Designing an antibody against a Campylobacter phage-associated protein

The binder covers a largely helical surface where lysines, arginines and a glutamate lie alongside tyrosine, isoleucine and methionine. This surface belongs to a Campylobacter phage-associated protein of the BcepMu gp16 family, and the binder is an antibody Fv. All structures and binding outcomes here are computed rather than measured.

Target sequence: MIKQYFKDNCISIRQWAKKHDLSERTTYMVINGQVLGEKNHATSRKVFEALLSEGIIKELPSALKSEREESKAS

Starting design: VH: EVKLEESGGGLVQPGGSMKLSCAASGFDFEDYLMDWVRQSPEKGLEWVAEIWTELNDYAIHYAESVKGRFTVSRDDSKSSVYLQMNSLRAEDTGIYYCSGELPQYWGQGTLVTVSA VL: QVVLTQSPGIMSASPGEKVTITCSASSSDSYMYWFQQKPGTSPKLWIYSASNLASGVPARFRGSGSGTSYSLTISRMEAEDAATYYCQQDGDDSSTFGGGTKLEIK

Modelled complex:
Amino acid sequence: MIKQYFKDNCISIRQWAKKHDLSERTTYMVINGQVLGEKNHATSRKVFEALLSEGIIKELPSALKSEREESKAS
Amino acid sequence: EVKLEESGGGLVQPGGSMKLSCAASGFDFEDYLMDWVRQSPEKGLEWVAEIWTELNDYAIHYAESVKGRFTVSRDDSKSSVYLQMNSLRAEDTGIYYCSGELPQYWGQGTLVTVSA
Amino acid sequence: QVVLTQSPGIMSASPGEKVTITCSASSSDSYMYWFQQKPGTSPKLWIYSASNLASGVPARFRGSGSGTSYSLTISRMEAEDAATYYCQQDGDDSSTFGGGTKLEIK
């Protein structure tokens, strides 16, 4: 889904990552489904947050939502 | 099944040239960044080069130790990545692997020996 | 350029012992992988994103760390765990491997 969006709109992963001040390699891995939003990885969290901010995804991955809820509940 | 197969290694004298090939199958090769990594007893695993996809303008990066001497390329129609090695030195001796970013798959490697 | 320093270079452990191998990065933004390699074979992805076990990796393995300090731990050493372990950091314009840790069984 994310990968297909970038292909369909001819978006360079490298240029998109640069626009958002993100790691190019981490952005590549997220977009190609090799990183699915794991806990304790701030770099990939930033990528998912940027995807959400542009409306490319509708919500953060479940693991990142759980981490946010746990922090809030303390 | 994902398969990566390196070829083209062998014995070469210092200052010589050699071209390695890596044939890929079992995945949509054109969608994935490809790497060359080498291994020697002295240095262990050492990243050599990467080449990005067409969508990313085939962007290329090299390790400093090989910059100016090595050229990476890819041919998406043949699902292949290549490493042209020029001005070879003894320290370039090692097993050369190609690797994809798909859960990380590695070929079996091809041996390059640079010796007088 | 990030430098990865693995420690120790070589170690031995008896069956059942806890093993800890470390990897220190010169910069705090490493996206860390661990690889296992046995003689005559290619490296295999073992741990990705610092703490996630690759498919088929025994549950006795654990990855941890953040920033500049990462570790691979085996809760109870098994004979089949004897291998060389490498850490790797993936950067934007380069990739770097640690020097490796050869783990032997006593």

Numbering runs sequentially along each chain. Binder residues are marked heavy or light, and all others are the target's. Each trial is compared with the working design, the best so far.

1. What does heavy D57L do to a CDR-H2 aspartate that only grazes Gln15? Predicted affinity decreases, and the aspartate stays. The leucine finds no lasting partner, although heavy Trp52 gains contact with Ile13. These contacts do not explain the decline.

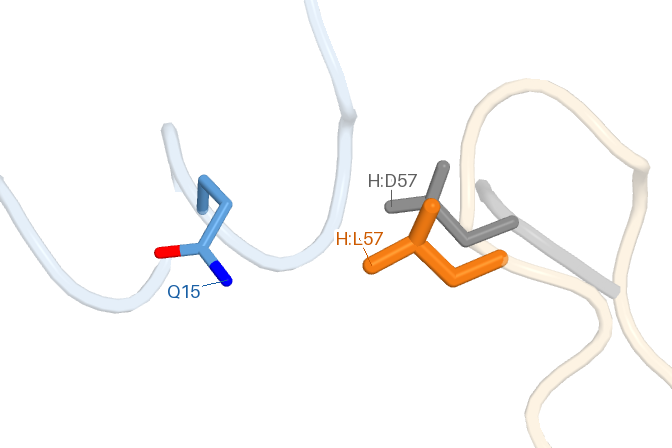
Heavy D57L near Gln15, with the old side chain gray, the new one orange and target residues blue. In every panel, a dashed line is a polar contact in that particular model; some don't hold up in repeat predictions, and the text doesn't count them.

2. What follows from heavy E101S, where the CDR-H3 glutamate forms a salt bridge with Arg25 and a backbone hydrogen bond to Gln34? Predicted binding is about the same, so glutamate remains. Serine trades those contacts for a hydrogen bond to Tyr28, which may offset the loss, or the bridge may contribute little.

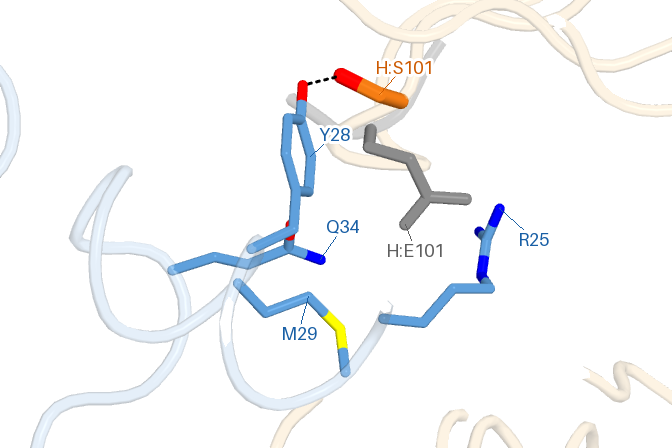
Heavy E101S beside Arg25, Tyr28 and Gln34.

3. How does heavy E101D fare, shortening that same partner of Arg25 and Gln34? It scores about level with the working design and is not kept. Aspartate preserves both interactions and touches Tyr28, suggesting that either length fits.

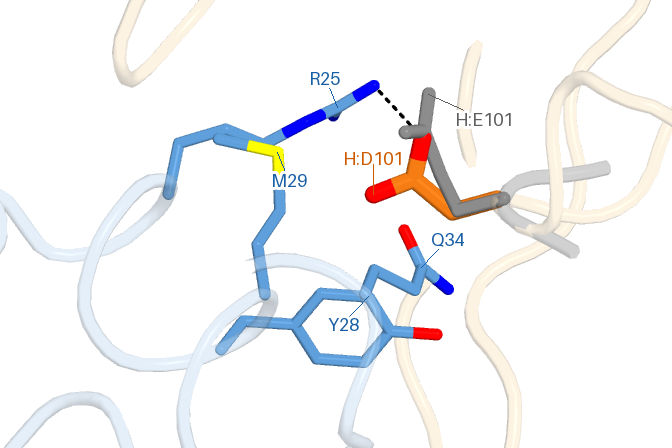
Heavy E101D beside Arg25, Tyr28 and Gln34.

4. What happens with heavy N56M, where the CDR-H2 asparagine touches Arg14 and hydrogen-bonds to Ser12 and the backbone of Ile13 and Arg14? Predicted affinity increases, and this becomes the working design. Methionine lies against Ile13, Arg14, Glu24 and Tyr28, while heavy Trp52 gives up Arg14 and Glu24, and CDR-H1 gains backbone hydrogen bonds. A flexible, nonpolar side chain probably suits the carbon-rich parts of this patch.

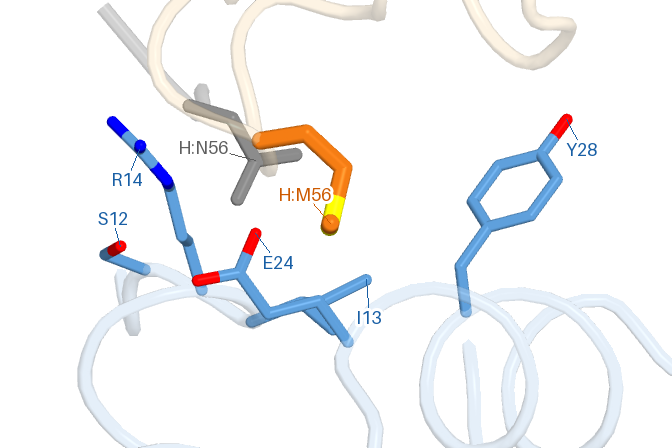
Heavy N56M among Ile13, Arg14, Glu24 and Tyr28.

5. What comes of heavy A59R, at a CDR-H2 alanine resting against Arg14? The variant scores below the working design and is dropped. Arginine forms a salt bridge with Glu24 but also brings positive charge close to Arg14, and that repulsion may outweigh the new pairing.

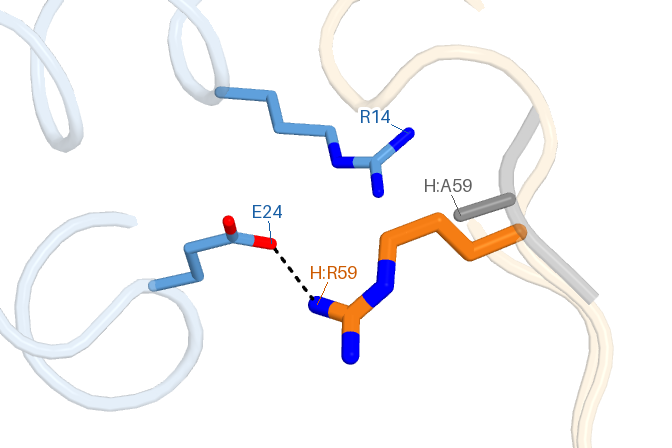
Heavy A59R with Arg14 and Glu24.

6. How do heavy E50W and light S49H act together, replacing a CDR-H2 glutamate paired with Arg25 and a CDR-L2 serine that brushes Glu38 and His41? The pair is predicted to boost binding, and both are carried forward. Tryptophan lies against Arg25, while histidine skims Met29, Gln34, Val35 and Glu38. An aromatic ring can suit arginine's flat, charged group, but neither substitution can be credited alone.

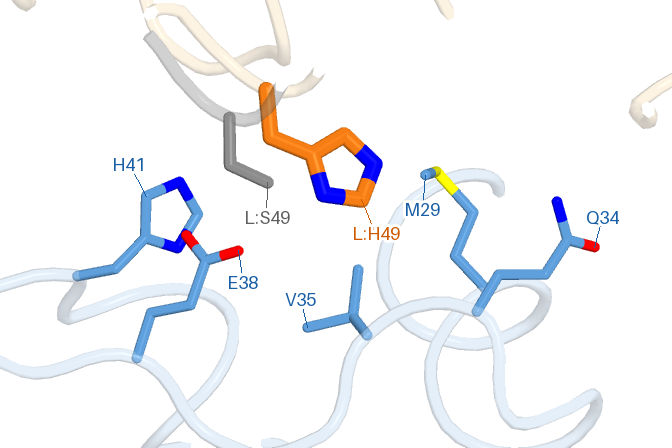
Light S49H near Met29, Gln34, Val35, Glu38 and His41.

7. What about heavy D57F with light D92Y, when the first aspartate now hydrogen-bonds to Ser12 and touches Arg14, and the second, in CDR-L3, meets Glu24 and the Arg25 backbone? Predicted binding is far weaker, and both are discarded. The variant cannot be placed reliably on the target, so its contacts are unknown. Bulky rings may fit these polar sites poorly, though either substitution could be responsible.

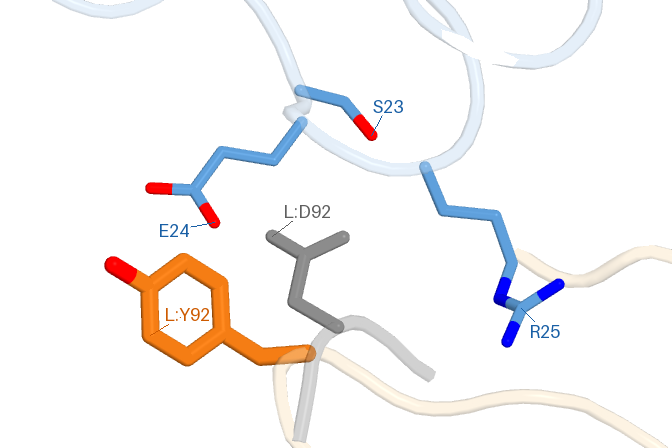
Light D92Y, laid onto the earlier design's pose, near Ser23, Glu24 and Arg25.

8. Does heavy W52Y matter, given that this CDR-H2 tryptophan leans on Arg25 and Tyr28? The variant scores above the working design and replaces it. Tyrosine sits against Glu24 and Tyr28, heavy Leu33 regains contact with Tyr28, and heavy His61 in the framework hydrogen-bonds to Glu24. The smaller ring may let its neighbours settle better, despite some lost contacts elsewhere.

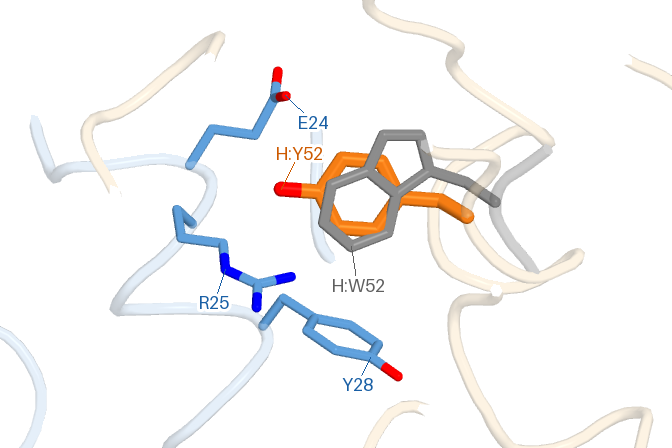
Heavy W52Y with Glu24, Arg25 and Tyr28.

9. What if heavy M56E puts a charge where methionine meets Ile13, Arg14, Glu24 and Tyr28? The substitution is predicted to diminish binding and is set aside. Glutamate retains only Ile13. Its charge is probably costly to bury here, especially near Glu24.

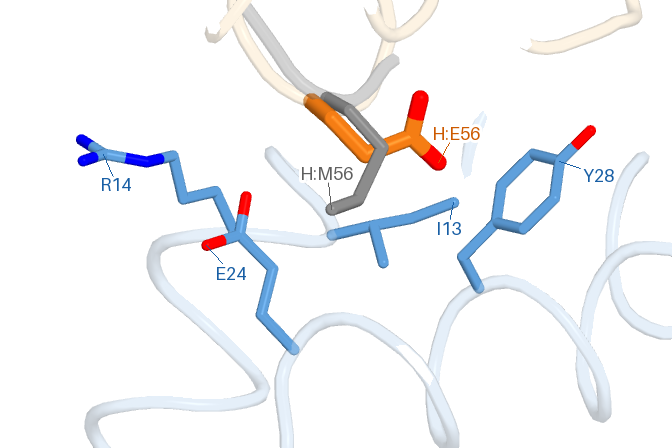
Heavy M56E among Ile13, Arg14, Glu24 and Tyr28.

10. And if heavy M56N returns the methionine on that patch to asparagine? Predicted binding is weaker, so methionine stays. Asparagine touches Ile13 and Tyr28 and hydrogen-bonds to Glu24, but misses Arg14, and heavy His61 loses its bond to Glu24. Nonpolar coverage again seems worth more here than a polar group.

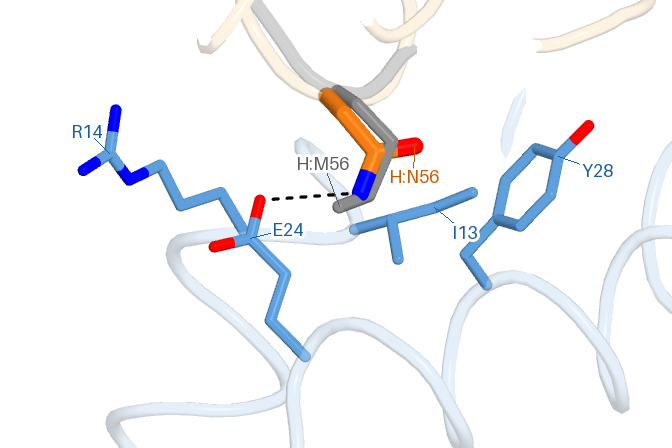
Heavy M56N among Ile13, Arg14, Glu24 and Tyr28.

11. What does heavy E101K do by reversing the charge of a glutamate that pairs with Arg25 and now contacts Tyr28 and Gln34? Predicted affinity hardly moves, and the working design stands. Lysine sits near the similarly charged Arg25 and bonds to Gln34 through its backbone. Together with the serine result, this suggests the salt bridge adds little.

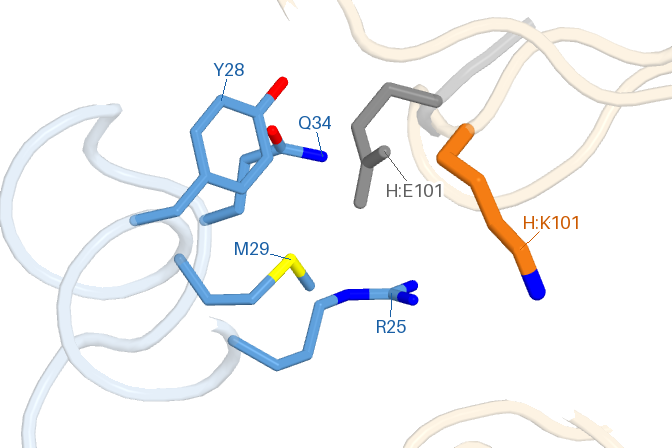
Heavy E101K beside Arg25, Tyr28 and Gln34.

12. How does light Y31F fare, removing the hydroxyl from a CDR-L1 ring that touches Val35, Glu38 and His41? It scores about the same and is not adopted. Phenylalanine keeps Val35 and His41 and exchanges Glu38 for Thr26 and Met29, so the hydroxyl appears dispensable.

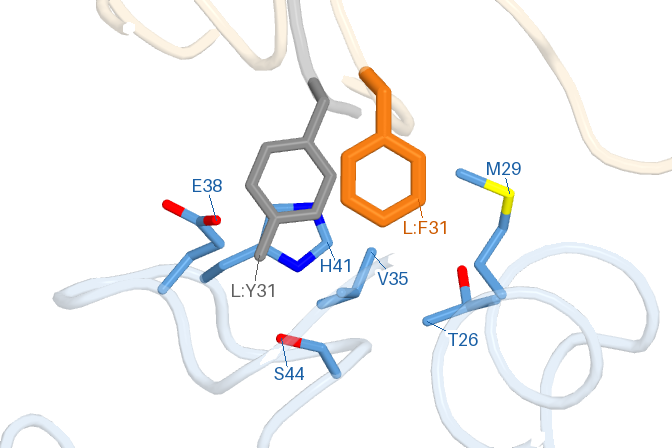
Light Y31F near Thr26, Met29, Val35, Glu38 and His41.

13. What results from heavy L102R, at a CDR-H3 leucine with no consistent target partner? Predicted binding is essentially unchanged, and leucine is retained. Arginine approaches Arg25 and makes a backbone hydrogen bond to Gln34. Repulsion and bonding may cancel, or both may be minor.

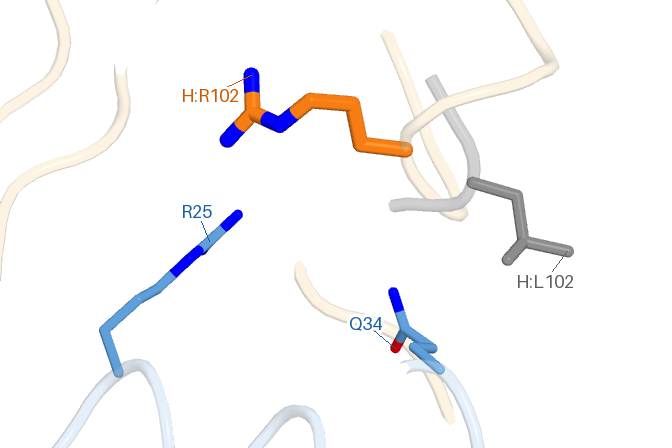
Heavy L102R with Arg25 and Gln34.

14. What happens when heavy D31K replaces the CDR-H1 aspartate bridging Lys3 and Lys7, while heavy Y52I replaces the ring against Glu24 and Tyr28? Predicted affinity decreases sharply, and neither is kept. Isoleucine holds the ring's partners, but lysine makes only backbone hydrogen bonds, to Tyr28 and Asn32. Heavy Leu55 also loses its backbone bond to Ile13. Lost charge pairing is a plausible cause, though it cannot be separated from loss of the ring.

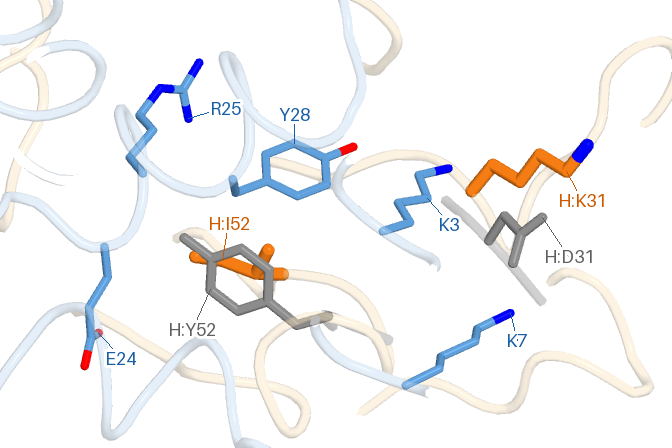
Heavy D31K and heavy Y52I with Lys3, Lys7, Glu24 and Tyr28.

15. What does heavy Y52S alone do at that contact with Glu24 and Tyr28? It scores far below the working design, so tyrosine stays. Serine has no stable hold on the target, and surrounding contacts shift, with heavy Leu33 losing its backbone bond to Tyr28. A bulky side chain seems necessary to fill this space.

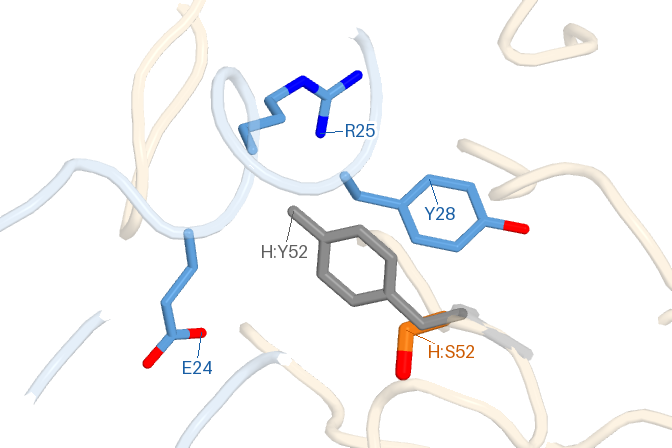
Heavy Y52S with Glu24, Arg25 and Tyr28.

16. Does length matter in light D92E, where aspartate hydrogen-bonds to Ser23 and the backbone of Glu24 and Arg25? Predicted affinity holds roughly steady, and aspartate remains. Glutamate keeps the bonds to Ser23 and the Glu24 backbone, loses the one to Arg25, and nears the charge of Glu24. The surviving bonds may be enough.

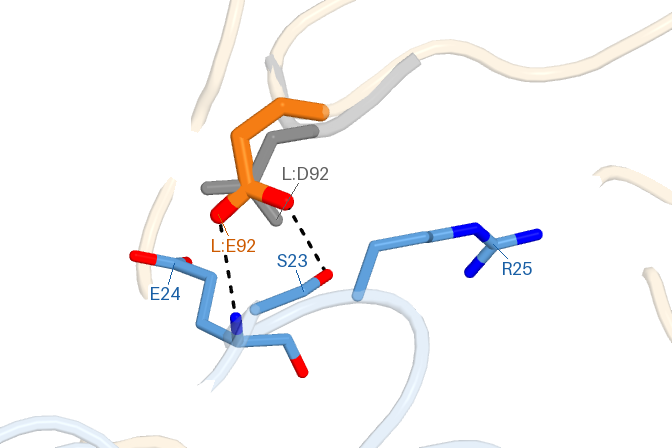
Light D92E beside Ser23, Glu24 and Arg25.

The best design overall comes from trial 8 and carries heavy E50W, W52Y and N56M with light S49H. Its predicted binding is far stronger than the starting design's, and its interface is modelled with confidence.

Final design: VH: EVKLEESGGGLVQPGGSMKLSCAASGFDFEDYLMDWVRQSPEKGLEWVAWIYTELMDYAIHYAESVKGRFTVSRDDSKSSVYLQMNSLRAEDTGIYYCSGELPQYWGQGTLVTVSA VL: QVVLTQSPGIMSASPGEKVTITCSASSSDSYMYWFQQKPGTSPKLWIYHASNLASGVPARFRGSGSGTSYSLTISRMEAEDAATYYCQQDGDDSSTFGGGTKLEIK

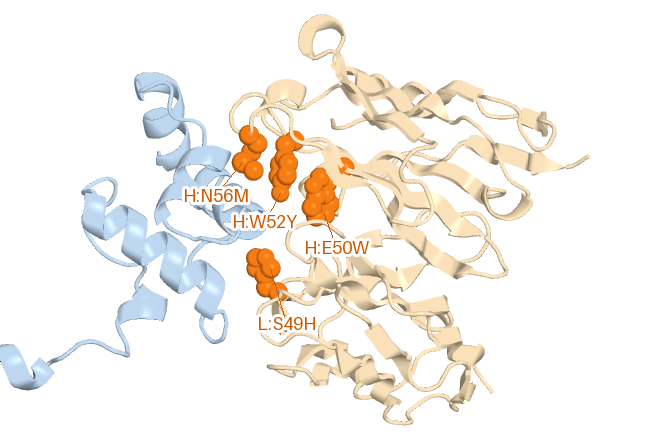
The final complex, with the target pale blue, the binder pale orange and side chains that differ from the start as orange spheres.

The predictions favor a binder whose CDR-H2 covers Ile13, Arg14, Glu24 and Tyr28, with nonpolar methionine at heavy 56 and tyrosine at heavy 52. Heavy Trp50 against Arg25 and light His49, which hydrogen-bonds to Glu38 in the final model, are favored as a pair.

Around this core, the modelled interface uses heavy Asp31 opposite Lys3 and Lys7, heavy Asp57 at Ser12, and either acid at light 92 beside Ser23. Heavy Leu33, heavy Leu55 and light Asp90 also make contacts but are untested. Heavy 101 and 102 tolerate the substitutions tried, and light 31 accepts either ring.

The predictions disfavor glutamate or asparagine at heavy 56, a small serine at heavy 52, leucine at heavy 57 and arginine at heavy 59 beside Arg14. They also weigh strongly against rings at heavy 57 and light 92 together, and against lysine at heavy 31 combined with isoleucine at heavy 52.